# Substitutions in a minibinder against an archaeal esterase

The target is an esterase from Archaea.

Target sequence: MLSVEDAYKIFHLDGFLRNINVSDIRLSRGHAEIEIPLEKNLLRVGGIMNGGAIMALSDAVGGISVMTNEGVQNEFTVNLNVNYLRQISTGPVKFIATTDRIGGKLAFCRIEVVDGNQELCATLIGTWYVVR

Starting binder: SSESFDDILADDDLSDDLRDLLAIAQRYARTAADGSDDDRRAARRALIARARQYADSDDEDARFLGLQFLVTYEDDTGGSNVDDYLNALRSSQ

The two are predicted to dock like this:
Amino acid sequence: MLSVEDAYKIFHLDGFLRNINVSDIRLSRGHAEIEIPLEKNLLRVGGIMNGGAIMALSDAVGGISVMTNEGVQNEFTVNLNVNYLRQISTGPVKFIATTDRIGGKLAFCRIEVVDGNQELCATLIGTWYVVR
Amino acid sequence: SSESFDDILADDDLSDDLRDLLAIAQRYARTAADGSDDDRRAARRALIARARQYADSDDEDARFLGLQFLVTYEDDTGGSNVDDYLNALRSSQ
Repeated sequence: MLSVEDAYKIFHLDGFLRNINVSDIRLSRGHAEIEIPLEKNLLRVGGIMNGGAIMALSDAVGGISVMTNEGVQNEFTVNLNVNYLRQISTGPVKFIATTDRIGGKLAFCRIEVVDGNQELCATLIGTWYVVR
Repeated sequence: SSESFDDILADDDLSDDLRDLLAIAQRYARTAADGSDDDRRAARRALIARARQYADSDDEDARFLGLQFLVTYEDDTGGSNVDDYLNALRSSQ
């Protein structure tokens, strides 16, 4: 199973994600949570979290949740679909990924994005190709 | 990412159903990037039809990918939704 230390390394080594502060990572089998302070570099004009940042962070936490499953060596995103429910203006922001099913070749995950007021702000579903 | 879906589609161990579904999804994605609105609608319709075809696949990955595509791309509000999809993923464990 992927360790919390290895999950932090994934963020640090990524050319884009390395510029995003991650204040907490929690992992269990088929589950990953990350907490992100809502800093200025994540905001679009108007003080609202950038939708692209939401997608990038959701993709990362979804992939990490896949990596917490037994026998997974690597993953590649096949698709990811978002429903933006509420604008995010208050941090920290929590991204919660669950691997709902993992088969021989694909993993199916959901991601929920929650703002600093505990409001559900986005939901995502996606599919990852699994390398064993 | 890889140089596209091509690396995934090169996996010799994919079932025929899963390979076909991934290939038509790749075609849809290319049409969404470069196609006319009519081409995109036709490609989406083809993807939906193939997703329905594989609802009875012997390959579990193909079945659930198909169900996800139906939830994502069908405009029909009278059918299944995200909750039904999530229940299907969990209930067949």

All structures and outcomes here are computed predictions, and none is a laboratory measurement.

## Step 1

What happens when the binder takes F to V at position 5, D to Y at 13, F to T at 69 and A to Y at 88?

Result: The set is predicted to be strongly deleterious, so the starting design remains the running best. In helix 1, F5 rests against target V78, a contact the shorter valine loses. The other three positions only graze the target to begin with. Lost hydrophobic packing may contribute, though no substitution is tested alone.

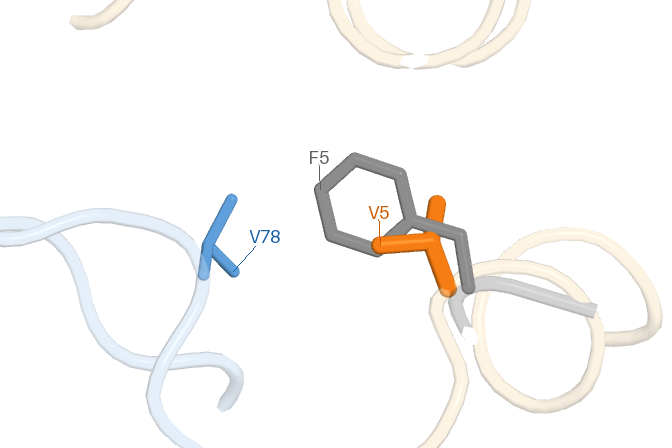
F to V at position 5 near target V78, with the old side chain gray, the new one orange and target residues blue. Only one of the repeated predictions is pictured each time, with dashes for its possible hydrogen bonds; the text goes by what most predictions agree on, which may be fewer bonds.

## Step 2

How does the binder fare with D to R at position 13, D to L at 61, Y to W at 85 and A to R at 88?

Result: The prediction is strongly deleterious, and the variant has no reliable placement on the target. In the running best, D61 of helix 4 hydrogen-bonds to the backbone of target G104 and K105. A leucine side chain cannot make those bonds, which is one possible cause.

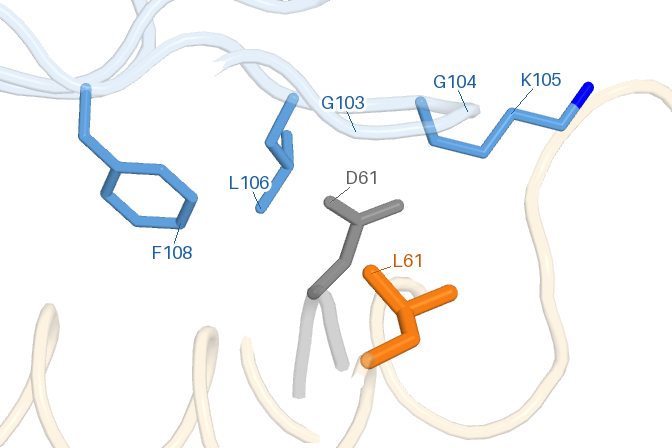
D to L at position 61, overlaid on the earlier pose, with target G103, G104, K105, L106 and F108.

## Step 3

What follows from L to Y at position 22 and S to Y at 92?

Result: This pair is predicted to be strongly deleterious, leaving the binding pose uncertain. Binder L22 in helix 2 originally brushes target V78, while S92 in helix 5 hydrogen-bonds to target R101. Tyrosine may be too bulky at either site.

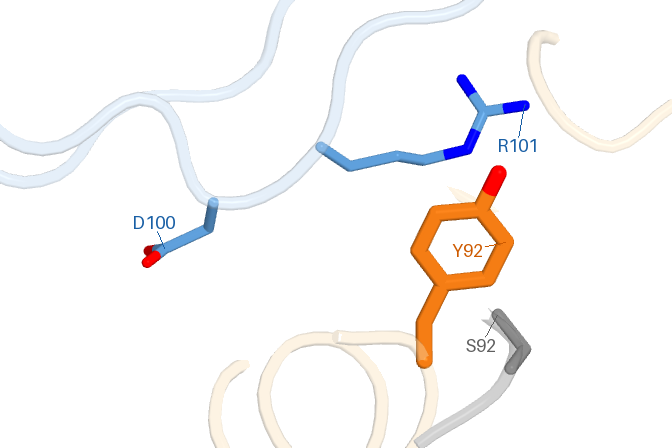
S to Y at position 92, with target D100 and R101.

## Step 4

What is the effect of R to E at position 27, F to L at 64, G to A at 66 and Q to K at 68?

Result: Together they are predicted to be deleterious. Binder Q68 in helix 4 hydrogen-bonds to target N79, T127 and the G126 backbone. Lysine keeps N79 but shifts its other bonds to N81 and the I125 backbone, perhaps a poorer fit for a side chain that can only donate. Binder L64 retains phenylalanine's partners, target R101 and F108, and positions 27 and 66 make no lasting contact.

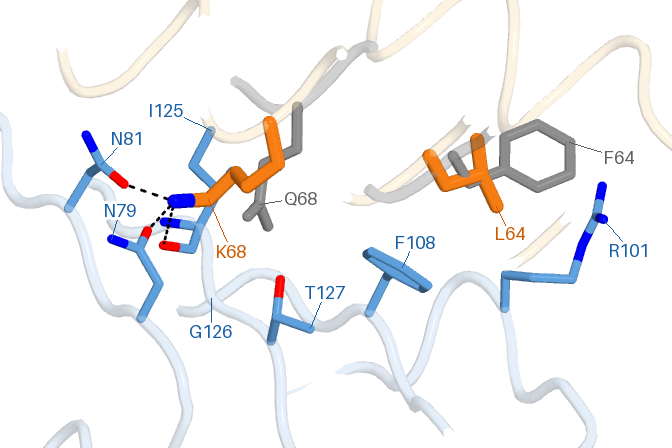
Q to K at position 68 and F to L at 64, with target N79, N81, R101, F108, I125, G126 and T127.

## Step 5

What do E to P at position 60 and F to L at 69 do?

Result: They are predicted to be neutral, and the running best stays. Within helix 4, proline gives up E60's salt bridge to target R101, and leucine loses F69's faint contact with target N79. Neither interaction appears essential.

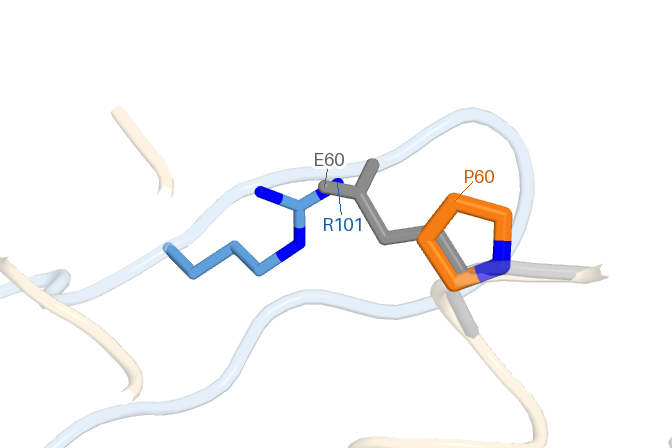
E to P at position 60, with target R101.

## Step 6

How do F to Y at position 5, D to G at 11, F to Y at 64 and Y to F at 85 affect the design?

Result: The predicted effect is strongly deleterious. The three aromatic swaps keep their partners, but glycine in the binder's first loop removes D11's salt bridge to target K105 and hydrogen bond to target Y129. Binder D13 pairs with K105 instead. Losing D11 may matter, as may moving hydroxyl groups around a hydrophobic surface.

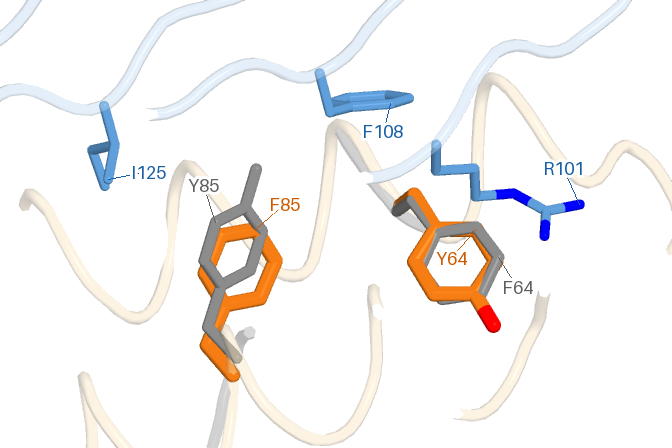
F to Y at position 64 and Y to F at 85, with target R101, F108 and I125.

## Step 7

What comes of L to D at position 14, F to V at 64, R to W at 90 and S to Q at 92?

Result: This combination is predicted to be strongly deleterious, and no dependable pose emerges. It alters four binder residues that touch the target: L14 against K105, F64 against R101 and F108, R90 paired with D100, and S92 bonded to R101. The blame cannot be divided among them.

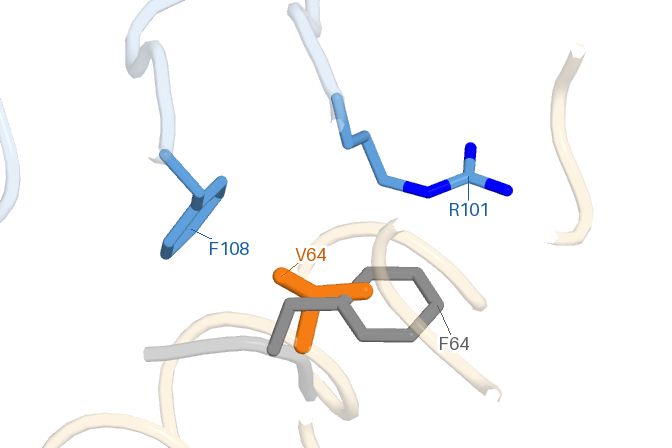
F to V at position 64, overlaid on the earlier pose, with target R101 and F108.

## Step 8

What happens with S to E at position 4, I to M at 8, F to L at 69 and Q to R at 93?

Result: The set is predicted to be beneficial, and all four carry forward in the new running best. Helix 1 now meets target F76 through both E4 and M8, and the flexible methionine keeps isoleucine's contact with target Y129. Binder R93 adds a backbone hydrogen bond to target R101, while L69 still just skims target N79. Covering more aromatic surface plausibly helps.

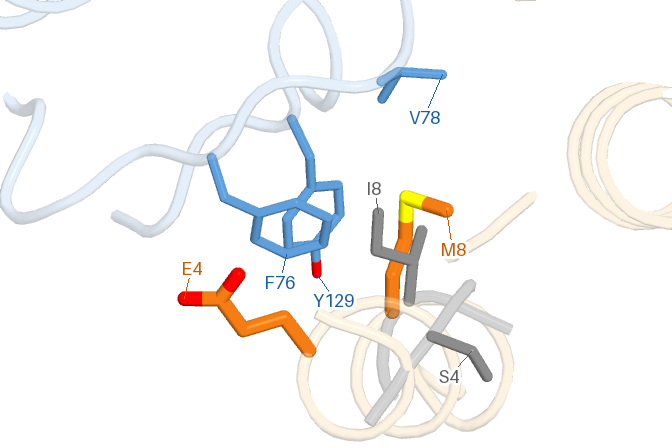
I to M at position 8 and S to E at 4, with target F76, V78 and Y129.

## Step 9

What do M to K at position 8 and L to E at 65 bring?

Result: They are predicted to be strongly deleterious, with no trustworthy pose. Binder M8 lies against target F76 and Y129, and L65 in helix 4 against target L106, F108 and T127. Burying charges on these largely nonpolar patches is probably costly.

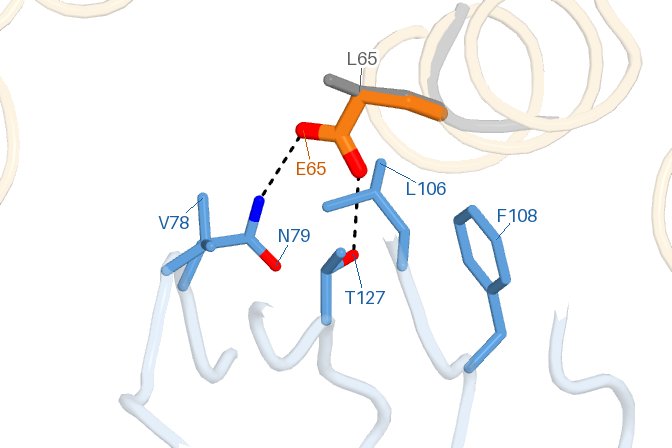
L to E at position 65, with target V78, N79, L106, F108 and T127.

## Step 10

How does the design respond to E to R at position 4 and V to F at 82?

Result: The predicted response is deleterious. Binder R4 still touches target F76, and F82 newly reaches target I125. However, binder L89 loses contact with target R101 and F108, so the added ring may displace helix 5, which holds both.

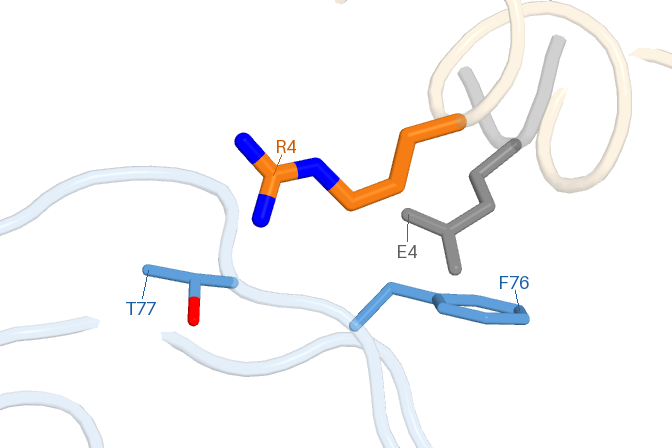
E to R at position 4, with target F76 and T77.

## Step 11

What results from D to I at position 7 and F to L at 64?

Result: The pair is predicted to be beneficial and joins the running best. Where D7 had no stable contact, isoleucine brings a nonpolar side chain against target F76. Binder L64 keeps target F108 but releases R101. Elsewhere, binder M8 and L22 settle on target V78, and L18 on target L106, suggesting better hydrophobic coverage. L64 also appears in the deleterious step 4, so its own effect is unclear.

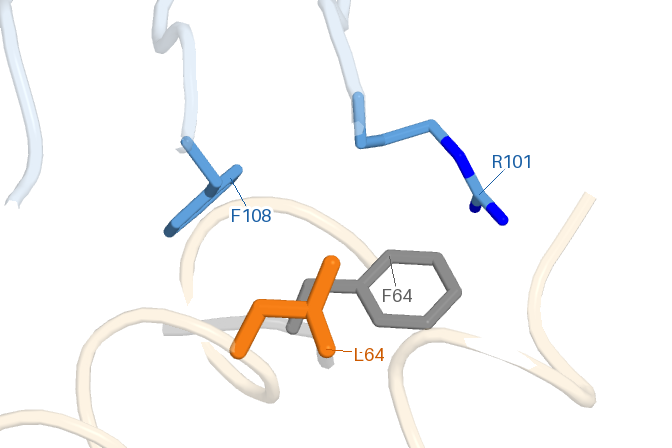
F to L at position 64, with target R101 and F108.

## Step 12

What about E to Q at position 4 and D to R at 11?

Result: These are predicted to be deleterious. Binder Q4 stays on target F76, and R11 still hydrogen-bonds to target Y129. But D11's salt bridge with target K105 gives way to two neighboring positive charges, a likely penalty.

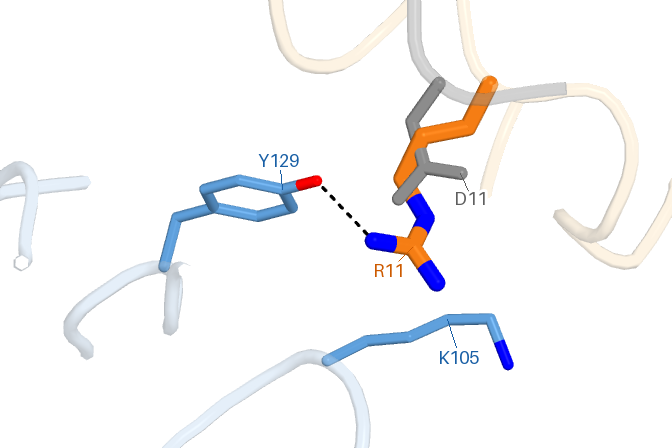
D to R at position 11, with target K105 and Y129.

## Step 13

How do Y to W at position 85 and L to F at 89 fare?

Result: A strongly deleterious effect is predicted. In helix 5, W85 still meets target I125 and F89 still meets target D100, though L89's backbone hydrogen bond to target R101 disappears. These modest contact changes do not explain so large a drop.

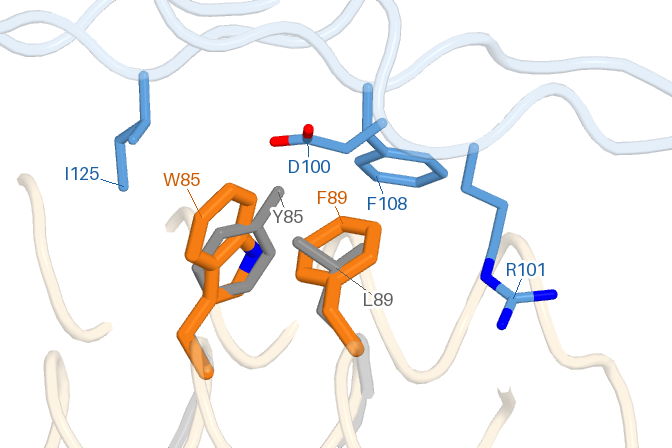
L to F at position 89 and Y to W at 85, with target D100, R101, F108 and I125.

## Step 14

What is the outcome of L to G at position 18 and L to I at 22?

Result: Both together are predicted to be deleterious. Glycine removes L18's packing against target K105 and L106 and may loosen helix 2, while I22 only grazes target V78 and L106. Binder D61 also loses its bonds to the target's G104 and K105 backbone.

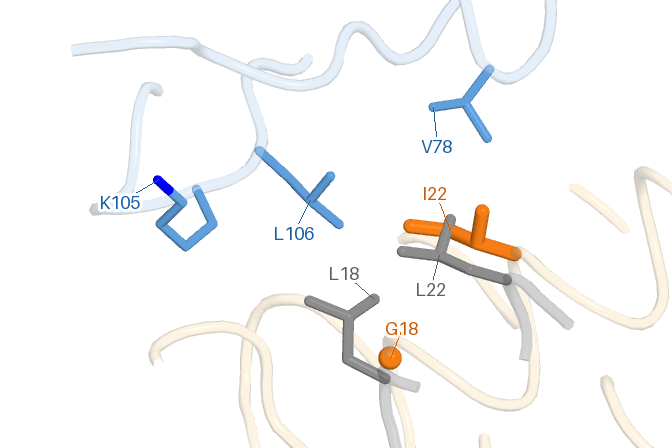
L to G at position 18 and L to I at 22, with target V78, K105 and L106.

## Step 15

What follows E to D at position 4 and Y to M at 85?

Result: The prediction is deleterious. Binder D4 remains on target F76, but M85 lies against target F108, where tyrosine covered I125. Binder Q68 loses its hydrogen bonds to target N79 and T127, so Y85 may help hold that polar network in place.

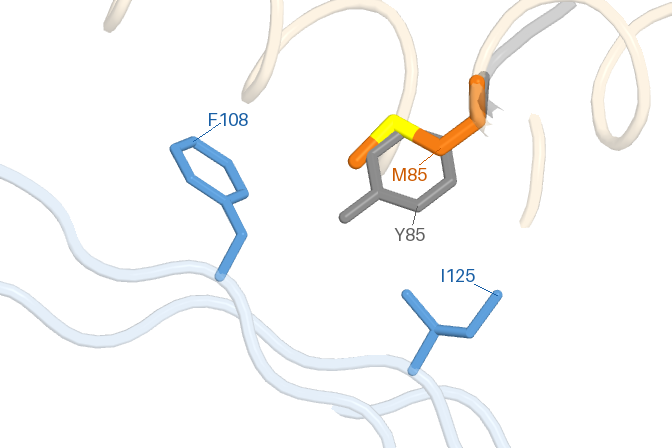
Y to M at position 85, with target F108 and I125.

## Step 16

What do T to A at position 31 and E to T at 60 do?

Result: They are predicted to be beneficial, and the running best takes both. T60 packs against target R101, whose salt bridge passes from binder E60 to D61. D61 also gains a hydrogen bond to the target's L106 backbone, possibly anchoring that region better. Position 31 has no lasting target contact, although alanine could help by stabilizing helix 2.

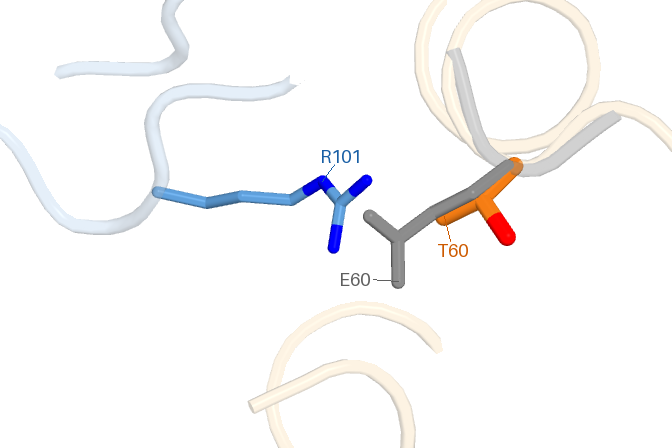
E to T at position 60, with target R101.

## Step 17

How does the binder fare with L to F at position 22 and L to N at 89?

Result: The pair is predicted to be strongly deleterious. Binder F22 extends beyond target V78 to L106 and Y129, but the polar N89 largely loses leucine's packing on target D100 and R101. Binder S92 and R93 lose contacts there too, suggesting that the end of helix 5 loosens.

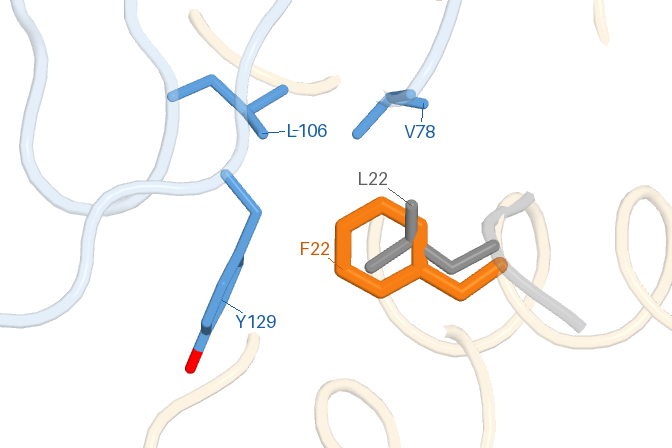
L to F at position 22, with target V78, L106 and Y129.

## What does this target want from a binder?

The overall best design combines steps 8, 11 and 16. It is predicted to be far better than the start, with a confidently modelled interface.

Final binder: SSEEFDIMLADDDLSDDLRDLLAIAQRYARAAADGSDDDRRAARRALIARARQYADSDDTDARLLGLQLLVTYEDDTGGSNVDDYLNALRSSR

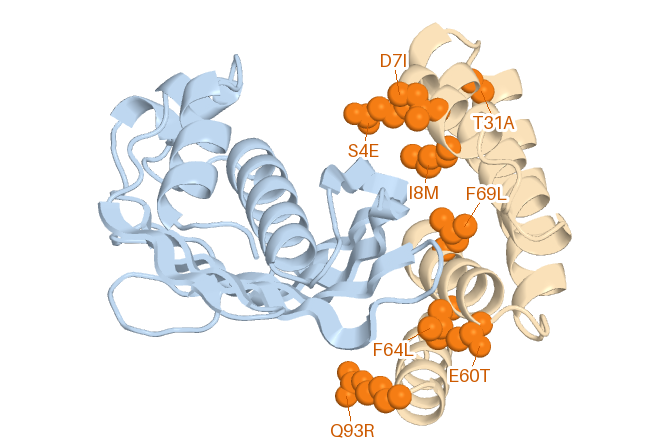
The final complex, with the target pale blue, the binder pale orange and side chains that differ from the start as orange spheres.

The predictions favor hydrophobic coverage of target F76, V78, L106, F108 and Y129, supplied by binder F5, I7, M8, L18, L22, L64 and L65, with E4 also resting on F76. They favor retaining binder Y85 against target I125, and L89 against target D100 and R101.

Among polar contacts, they favor aspartate at binder position 11 for target K105 and Y129, and at 61 for target R101 and the G104 to L106 backbone. Binder Q68 links target N79, G126 and T127, while T60 and S92 flank target R101, and R93 pairs with target D100.

Because substitutions come in groups, individual preferences remain inferences. The predictions argue against charges at binder positions 8 and 65, a positive charge facing target K105, stripping side chains from 11 or 18, and extra bulk along helix 5.